Researcher: The target is a bacterial protein annotated as polyketide cyclase / dehydrase and lipid transport.

Target sequence: MSKQLSAHVGIAATPERVWEVLTDLAAYPEWNPFIVRAEGAVGPGRRLTLTMQPVGGRAMTMRPRLIEVDAGRVLRWRGRLVMPGLMDAEHTFALQPQAGGTRLVQSETFRGILVPFVAASLDRSTLPAFAAMNEALKRRAEEPARTGAVAAGGTGSGTP

Starting binder: DREKENEIGRLRKILRALRRLYRRKKAEADDDDDDDAEKLADMRQLIGYLEDVLEAEEAEARR

Backbone model:
């Protein structure tokens, strides 16, 4: 059985600027409400250590491997929970140029025998975390580079 | 409900199997092996997550 989560946002910044924010892993604690810490090098085959905070759930540490690093276009990683067949997940950030900036799609496909048991939890806790991350990434990518205003701390989740 | 109760029962069985596997792996672990430590931490984390899911499903079934 499989399940997909997907959330998107329009960002008034170039794909290159969005990519810079997305791949600056050391800065994640400054802005990212979902992946609150990220460690590792960004390159194909490289292993990351991510601390992920679902909405209303326990924080979890994941150690996926990057499987696609296409600068300004796609960042994709894959993780396996404990052993093959329980639950595998493939997480994708896709960046598309569009009028006025970039369309970002954050998606994840889950496969394995645990999917039926956690599907409601994914919808309730993980999907809103994707949306919150997308909005925070949008705000950070749209900021001028440290121009002297109070640059720390984003506003809360909001719709355009 | 018949299908929800069966699903909860299957999750309990999976969770029991994971706890048993965790105990076996912990007893076999080499304290000097970082890979063993990561695997145990991942197992413990999954068990905790599934316990939360099971608790939520059981609470929903009682409504």

Modeller: All structures and changes in binding here are computed predictions, not laboratory measurements.

Researcher: True or false: changing the binder's E to P at position 7, L to I at 46 and Y to F at 49 costs predicted binding.

Modeller: True, it falls below the template, our best design so far and currently the starting binder. F49 keeps the target's M60 and V118 but lacks the hydroxyl that bonds to S121. I46 loses the target's L114, and P7, in the first helix, only grazes F117. Any of these losses could contribute.

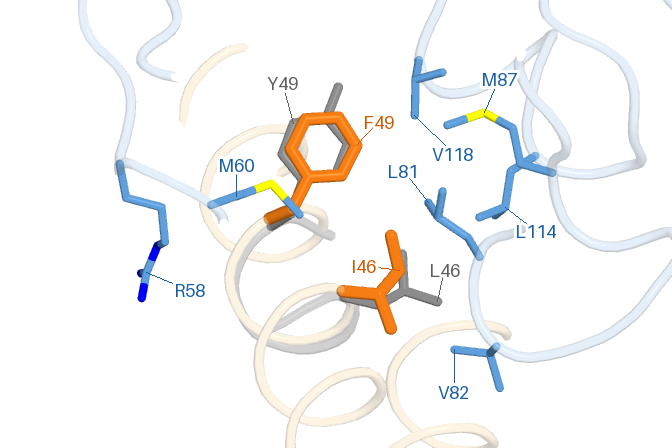
Y to F at 49 and L to I at 46 near the target's M60, L114 and V118, with old side chains gray, new ones orange and target residues blue. Throughout, dashed lines are the polar contacts of just the one model drawn; some don't hold up in repeat predictions, and the text doesn't count them.

Researcher: Do E to Q at position 7, R to L at 10 and L to A at 50 leave predicted binding better or worse?

Modeller: Much worse. L10 still lies against the target's F117, but Q7 only brushes it. In the second helix, alanine at 50 no longer reaches the target's L114, a plausible hydrophobic loss.

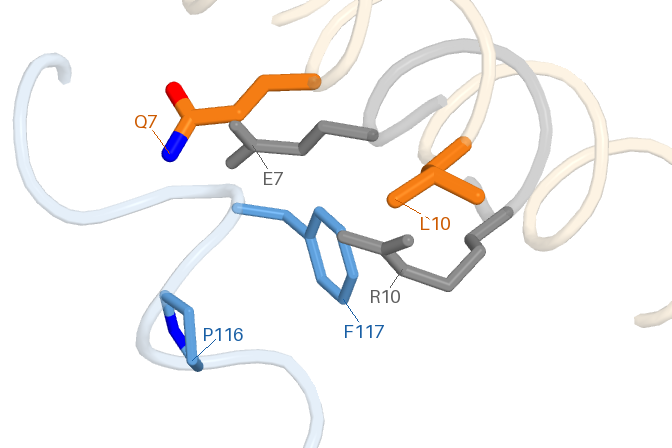
E to Q at 7 and R to L at 10, with the target's P116 and F117.

Researcher: Is the variant with D to Q at position 42, Y to V at 49 and L to Y at 50 predicted to gain affinity?

Modeller: No, it loses a great deal, and has no reliable placement on the target. The replacements remove the charge paired with the target's R63, shrink the ring against M60 and add bulk beside L114, but their effects cannot be separated.

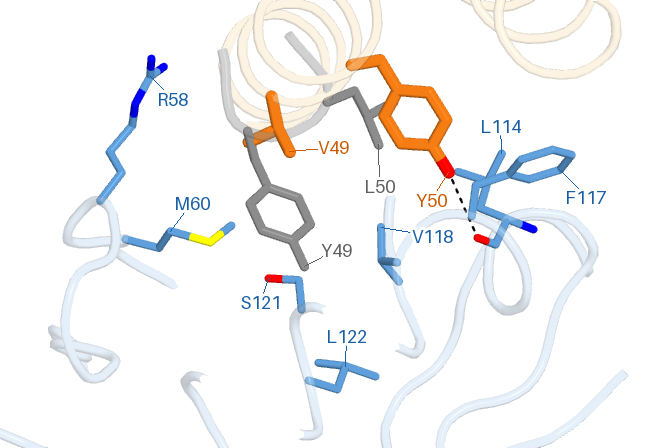
Y to V at 49 and L to Y at 50, with the target's M60, L114 and V118.

Researcher: Is modelled binding diminished by E to I at position 7, L to M at 46 and G to S at 48?

Modeller: No, it is about equal, so the template stays. I7 keeps the target's F117, M46 holds L81 and V82 but loses L114, and S48 trades a backbone hydrogen bond to R58 for packing. The binder's E57 gains a salt bridge with R124, so gains and losses may cancel.

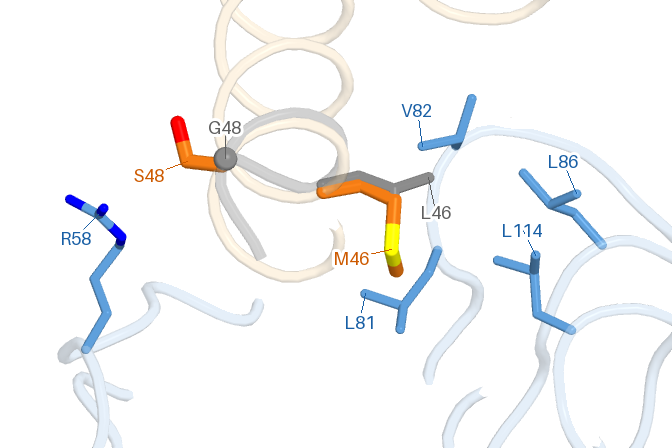
L to M at 46 and G to S at 48, with the target's R58, L81, V82 and L114.

Researcher: With D to S at position 33, K to Y at 39 and Y to W at 49, is binding predicted to be tighter or looser?

Modeller: Tighter, and this variant becomes the template. W49 keeps tyrosine's contacts, including the hydrogen bond to the target's S121, and also reaches L81, M87 and L122. The larger ring probably fills this hydrophobic patch better. Y39 may help too, meeting the target's V82 where lysine had no lasting contact. Loop position 33 stays off the interface.

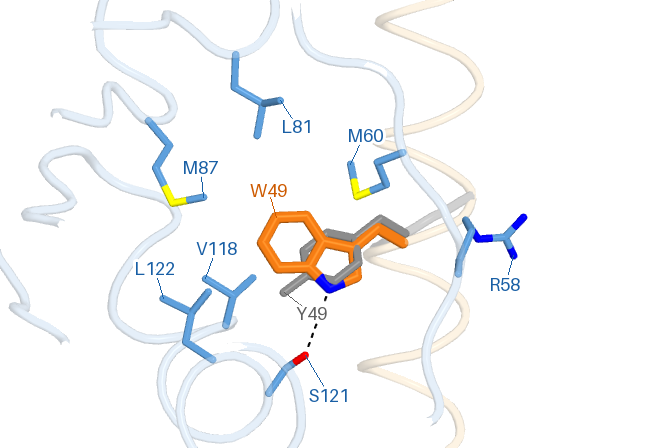
Y to W at 49, with the target's M60, L81, M87, V118, S121 and L122.

Researcher: True or false: D to E at position 52, A to V at 56 and E to P at 57 cost predicted binding.

Modeller: True, and heavily. E52 keeps its charge but only rests against the target's R58, so aspartate's shorter reach may suit that salt bridge. V56 makes no lasting contact. P57 loses the template's salt bridge to R124, and proline may also disturb the helix.

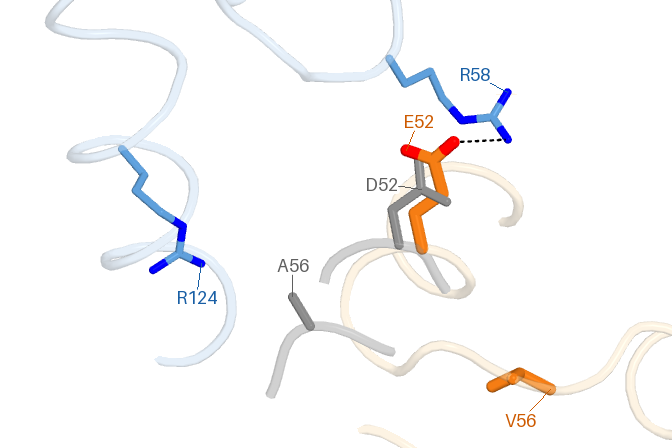
D to E at 52 and A to V at 56, with the target's R58 and R124.

Researcher: Do L to W at position 18, E to P at 38 and A to D at 56 make modelled binding better or worse?

Modeller: Worse. W18 newly reaches the target's V82 and L86, and D56 bonds to S121 and R124. But P38 gives up salt bridges to the target's R47 and R63, while the binder's D42, L11 and I14 lose R63, F117 and L114 respectively. The new contacts apparently fail to compensate.

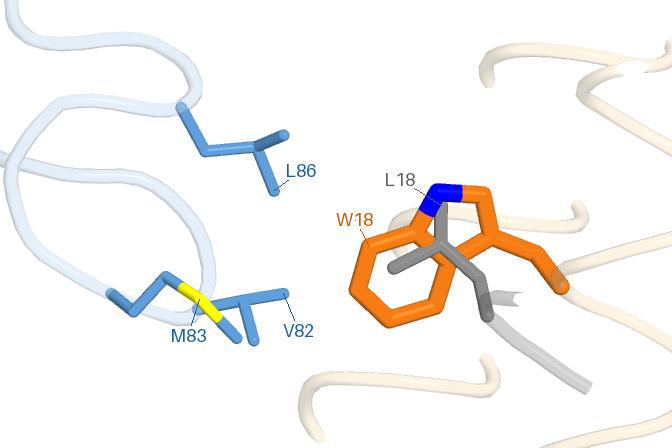
L to W at 18, with the target's V82, M83 and L86.

Researcher: Do L to Q at position 11, E to K at 38 and D to Y at 52 raise predicted affinity?

Modeller: No, they lower it sharply, and the binder's position becomes uncertain. Judging from the template, lysine would bring positive charge toward the target's R47 and R63, tyrosine removes the acid beside R58, and glutamine puts a polar group against F117.

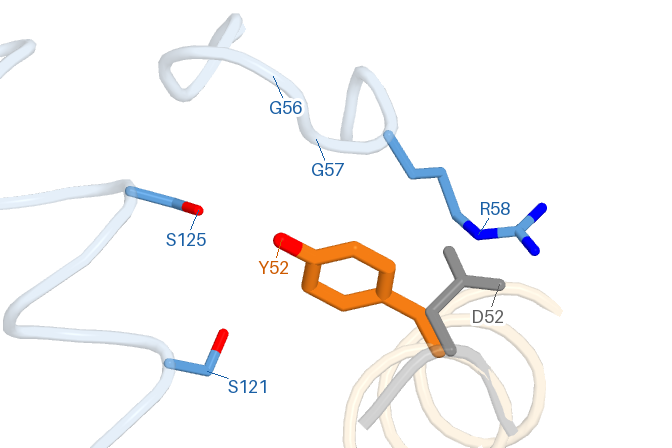
D to Y at 52, laid onto the earlier design's pose, with the target's R58 and S121.

Researcher: Is predicted binding diminished by E to A at position 7, L to M at 50 and E to N at 57?

Modeller: Yes, greatly. A7 and M50 keep the target's F117 and L114, while N57 exchanges the R124 salt bridge for a hydrogen bond to F117's backbone. The binder's V53 gains packing, but R10 and I14 lose F117, and L46 loses L114. This suggests the helices sit differently.

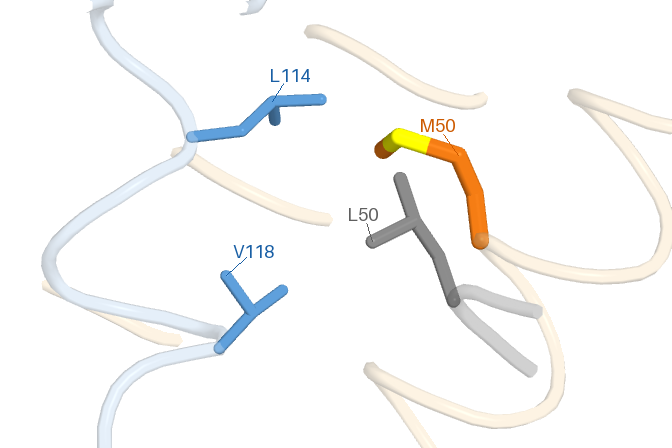
L to M at 50, with the target's L114 and V118.

Researcher: With D to N at position 42, V to P at 53 and E to T at 57, is modelled binding tighter or looser?

Modeller: Far looser, with no dependable bound structure. The acids that pair with the target's R63 and R124 are both gone, and proline at 53 could kink the helix carrying W49.

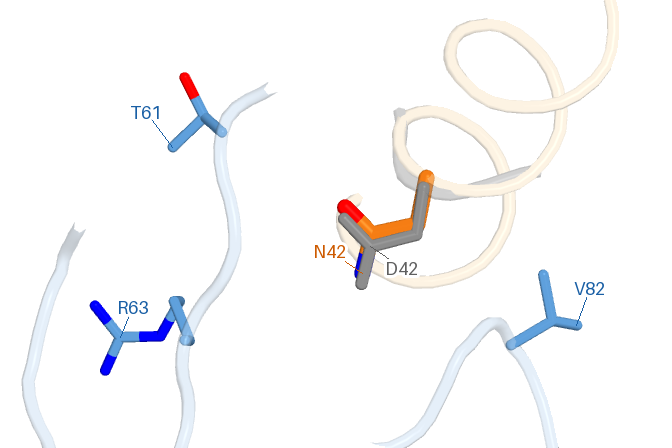
D to N at 42, with the target's T61, R63 and V82.

Researcher: True or false: L to F at position 11, W to Y at 49 and E to Y at 57 cost predicted binding.

Modeller: True. Y49 still bonds to the target's S121 but gives up L81, M87 and L122, supporting the case for the larger ring. Y57 leaves R124 for F117, which F11 touches as leucine did. The binder's I14 and L46 also lose the target's L114.

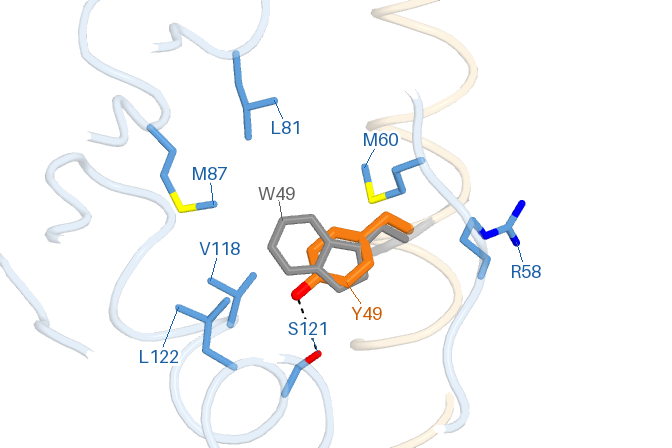
W to Y at 49, with the target's M60, L81, M87, S121 and L122.

Researcher: Do L to I at position 21, Y to I at 39 and D to Y at 42 leave predicted binding better or worse?

Modeller: Worse. I21 loses a faint touch on the target's M83, and both I39 and the unchanged L46 lose V82. Y42 swaps the R63 salt bridge for a bond to its backbone and packing on M62. Thinner cover over the target's hydrophobic loop may contribute.

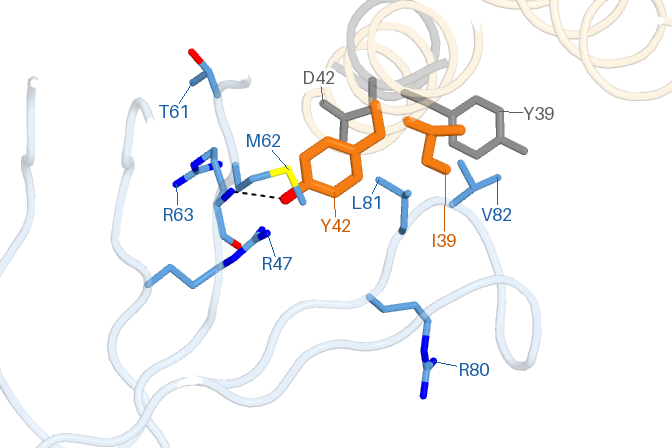
D to Y at 42 and Y to I at 39, with the target's M62, R63 and V82.

Researcher: Do L to Y at position 18, D to R at 42 and W to F at 49 improve computed affinity?

Modeller: No, they reduce it substantially. Y18 reaches the target's L86, but F49 loses L81, L122 and the S121 hydrogen bond. R42 trades the R63 salt bridge for V82 and the backbone of R80, as might be expected when like charges repel.

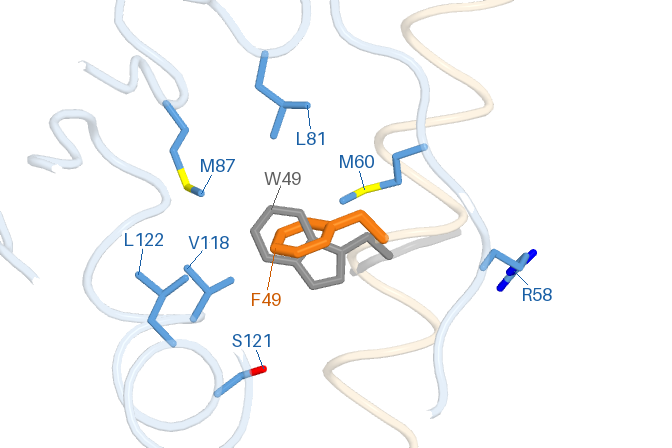
W to F at 49, with the target's M60, L81, M87, S121 and L122.

Researcher: Is modelled binding diminished by E to L at position 7, L to Q at 21 and Q to E at 45?

Modeller: Yes, it is weaker. L7 keeps the target's F117, Q21 still grazes M83, and E45 retains glutamine's contacts while adding a hydrogen bond to T61. The binder's L46 loses L114, but that also happens in a variant that holds level, so the contacts don't explain the drop.

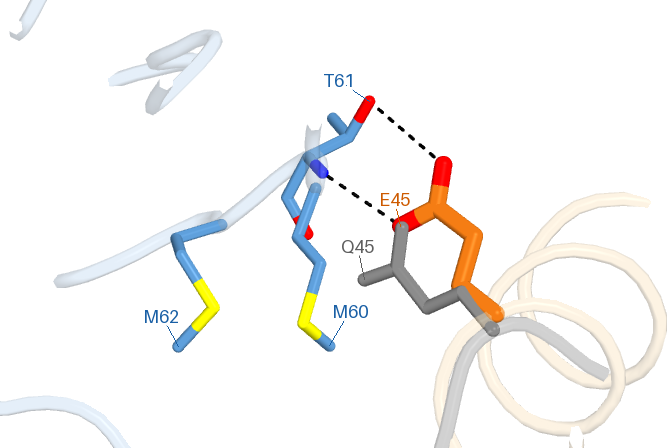
Q to E at 45, with the target's M60, T61 and M62.

Researcher: With E to F at position 7, E to Q at 38 and G to A at 48, is predicted binding tighter or looser?

Modeller: Tighter, so all three enter the template. F7 offers an aromatic partner to the target's F117. A48 packs against R58 in place of glycine's backbone hydrogen bond, and may steady the helix. Q38 still leans on the target's R63 without the salt bridges to it and R47, so those appear dispensable. No replacement can take sole credit.

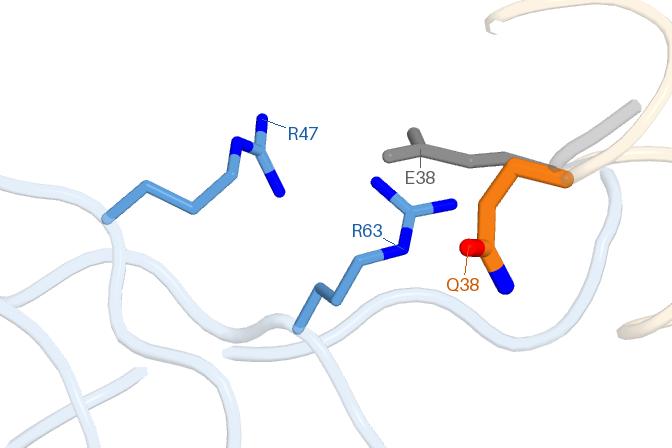
E to Q at 38, with the target's R47 and R63.

Researcher: True or false: Q to M at position 45, L to I at 50 and V to P at 53 cost predicted binding.

Modeller: True, by a wide margin, and no trustworthy complex emerges. Methionine lacks the amide suited to bonding with the target's T61 backbone, isoleucine changes the shape facing L114, and proline again threatens the second helix.

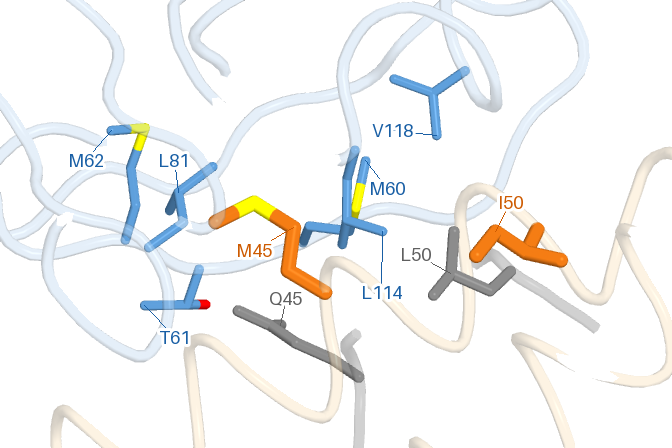
Q to M at 45 and L to I at 50, with the target's M60, T61 and L114.

Researcher: Do F to Y at position 7, Q to T at 45 and L to V at 50 make modelled binding better or worse?

Modeller: Much worse. Y7 adds a hydrogen bond to the backbone of the target's F117, but T45 loses T61 and V50 loses L114. Both side chains are probably too short, and their branching near the backbone suits a helix poorly.

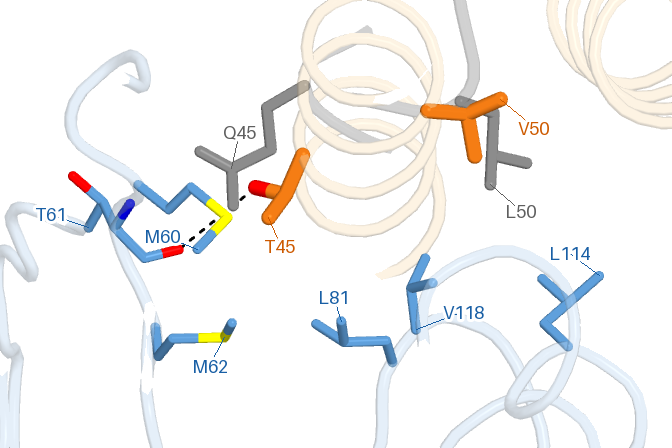
Q to T at 45 and L to V at 50, with the target's M60, T61 and L114.

Researcher: Do L to F at position 11, L to A at 18 and D to H at 52 bring a predicted gain in affinity?

Modeller: No, a large loss, and the docking is too uncertain to give contacts. Histidine cannot supply aspartate's negative charge to the target's R58. Alanine removes a leucine that skims L86 and may support the binder's fold. F11's part is unclear.

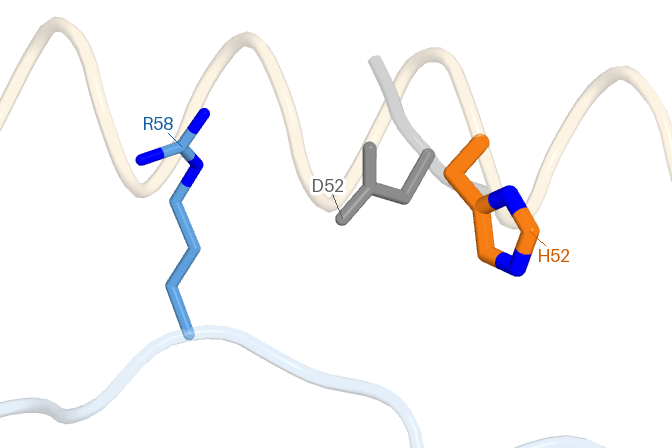
D to H at 52, with the target's R58.

Researcher: Is predicted binding diminished by L to F at position 11, I to V at 14 and M to F at 43?

Modeller: No, it is enhanced, and this variant becomes the template. F43 keeps the target's V82 and adds M83. F11 and V14 both meet F117, though V14 loses L114. The binder's L18 and V53 settle against L86 and V118, while W49 regains L81 but loses L122 and its S121 hydrogen bond. Broader hydrophobic packing may outweigh the losses. F11 also appears in weaker variants, so the gain belongs to the combination.

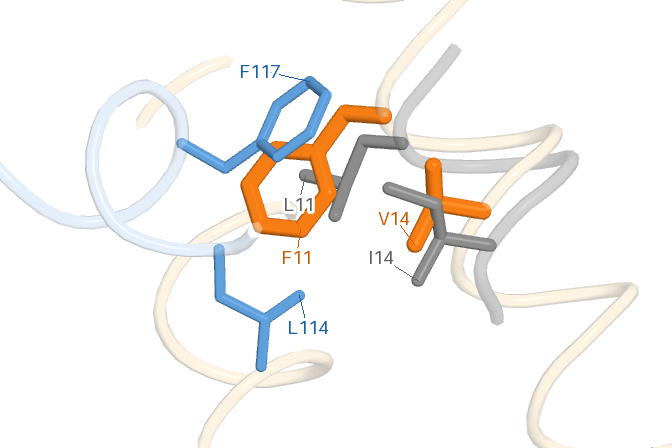
I to V at 14 and L to F at 11, with the target's L114 and F117.

Researcher: Which design is best overall?

Modeller: That last variant, predicted to bind far better than the start, with a confidently modelled interface. It carries F7, F11, V14, S33, Q38, Y39, F43, A48 and W49.

Final binder: DREKENFIGRFRKVLRALRRLYRRKKAEADDDSDDDAQYLADFRQLIAWLEDVLEAEEAEARR

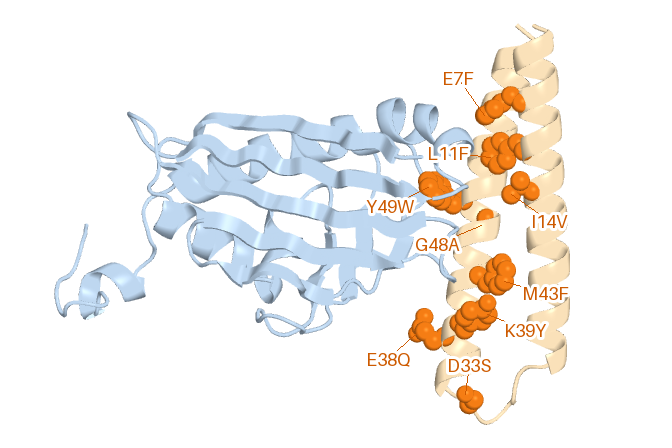
The final complex, with the target pale blue, the binder pale orange and side chains that differ from the start as orange spheres.

Researcher: What does this target want from a binder?

Modeller: The predictions favor broad hydrophobic contact with polar partners around it. The binder's F7, R10, F11 and V14 gather around the target's F117. Aromatic rings at 39 and 43 cover the target's V82, while leucines at 18 and 21 meet L86 and M83. Tryptophan at 49 spans the target's M60, L81, M87 and V118, and leucines at 46 and 50 meet L114.

They also favor glutamine at 45 for the target's T61 backbone, aspartate at 52 for R58 and glutamate at 57 for R124. Position 38 can be neutral. Aspartate at 42 is worth keeping, since every variant replacing it fares worse, although its salt bridge is absent from the final model.

The changes to avoid are prolines in the helices, positive charges facing the target's R63, smaller side chains at 49 and any of the replacements tried for L50. Because replacements come in groups, each of these preferences is an inference.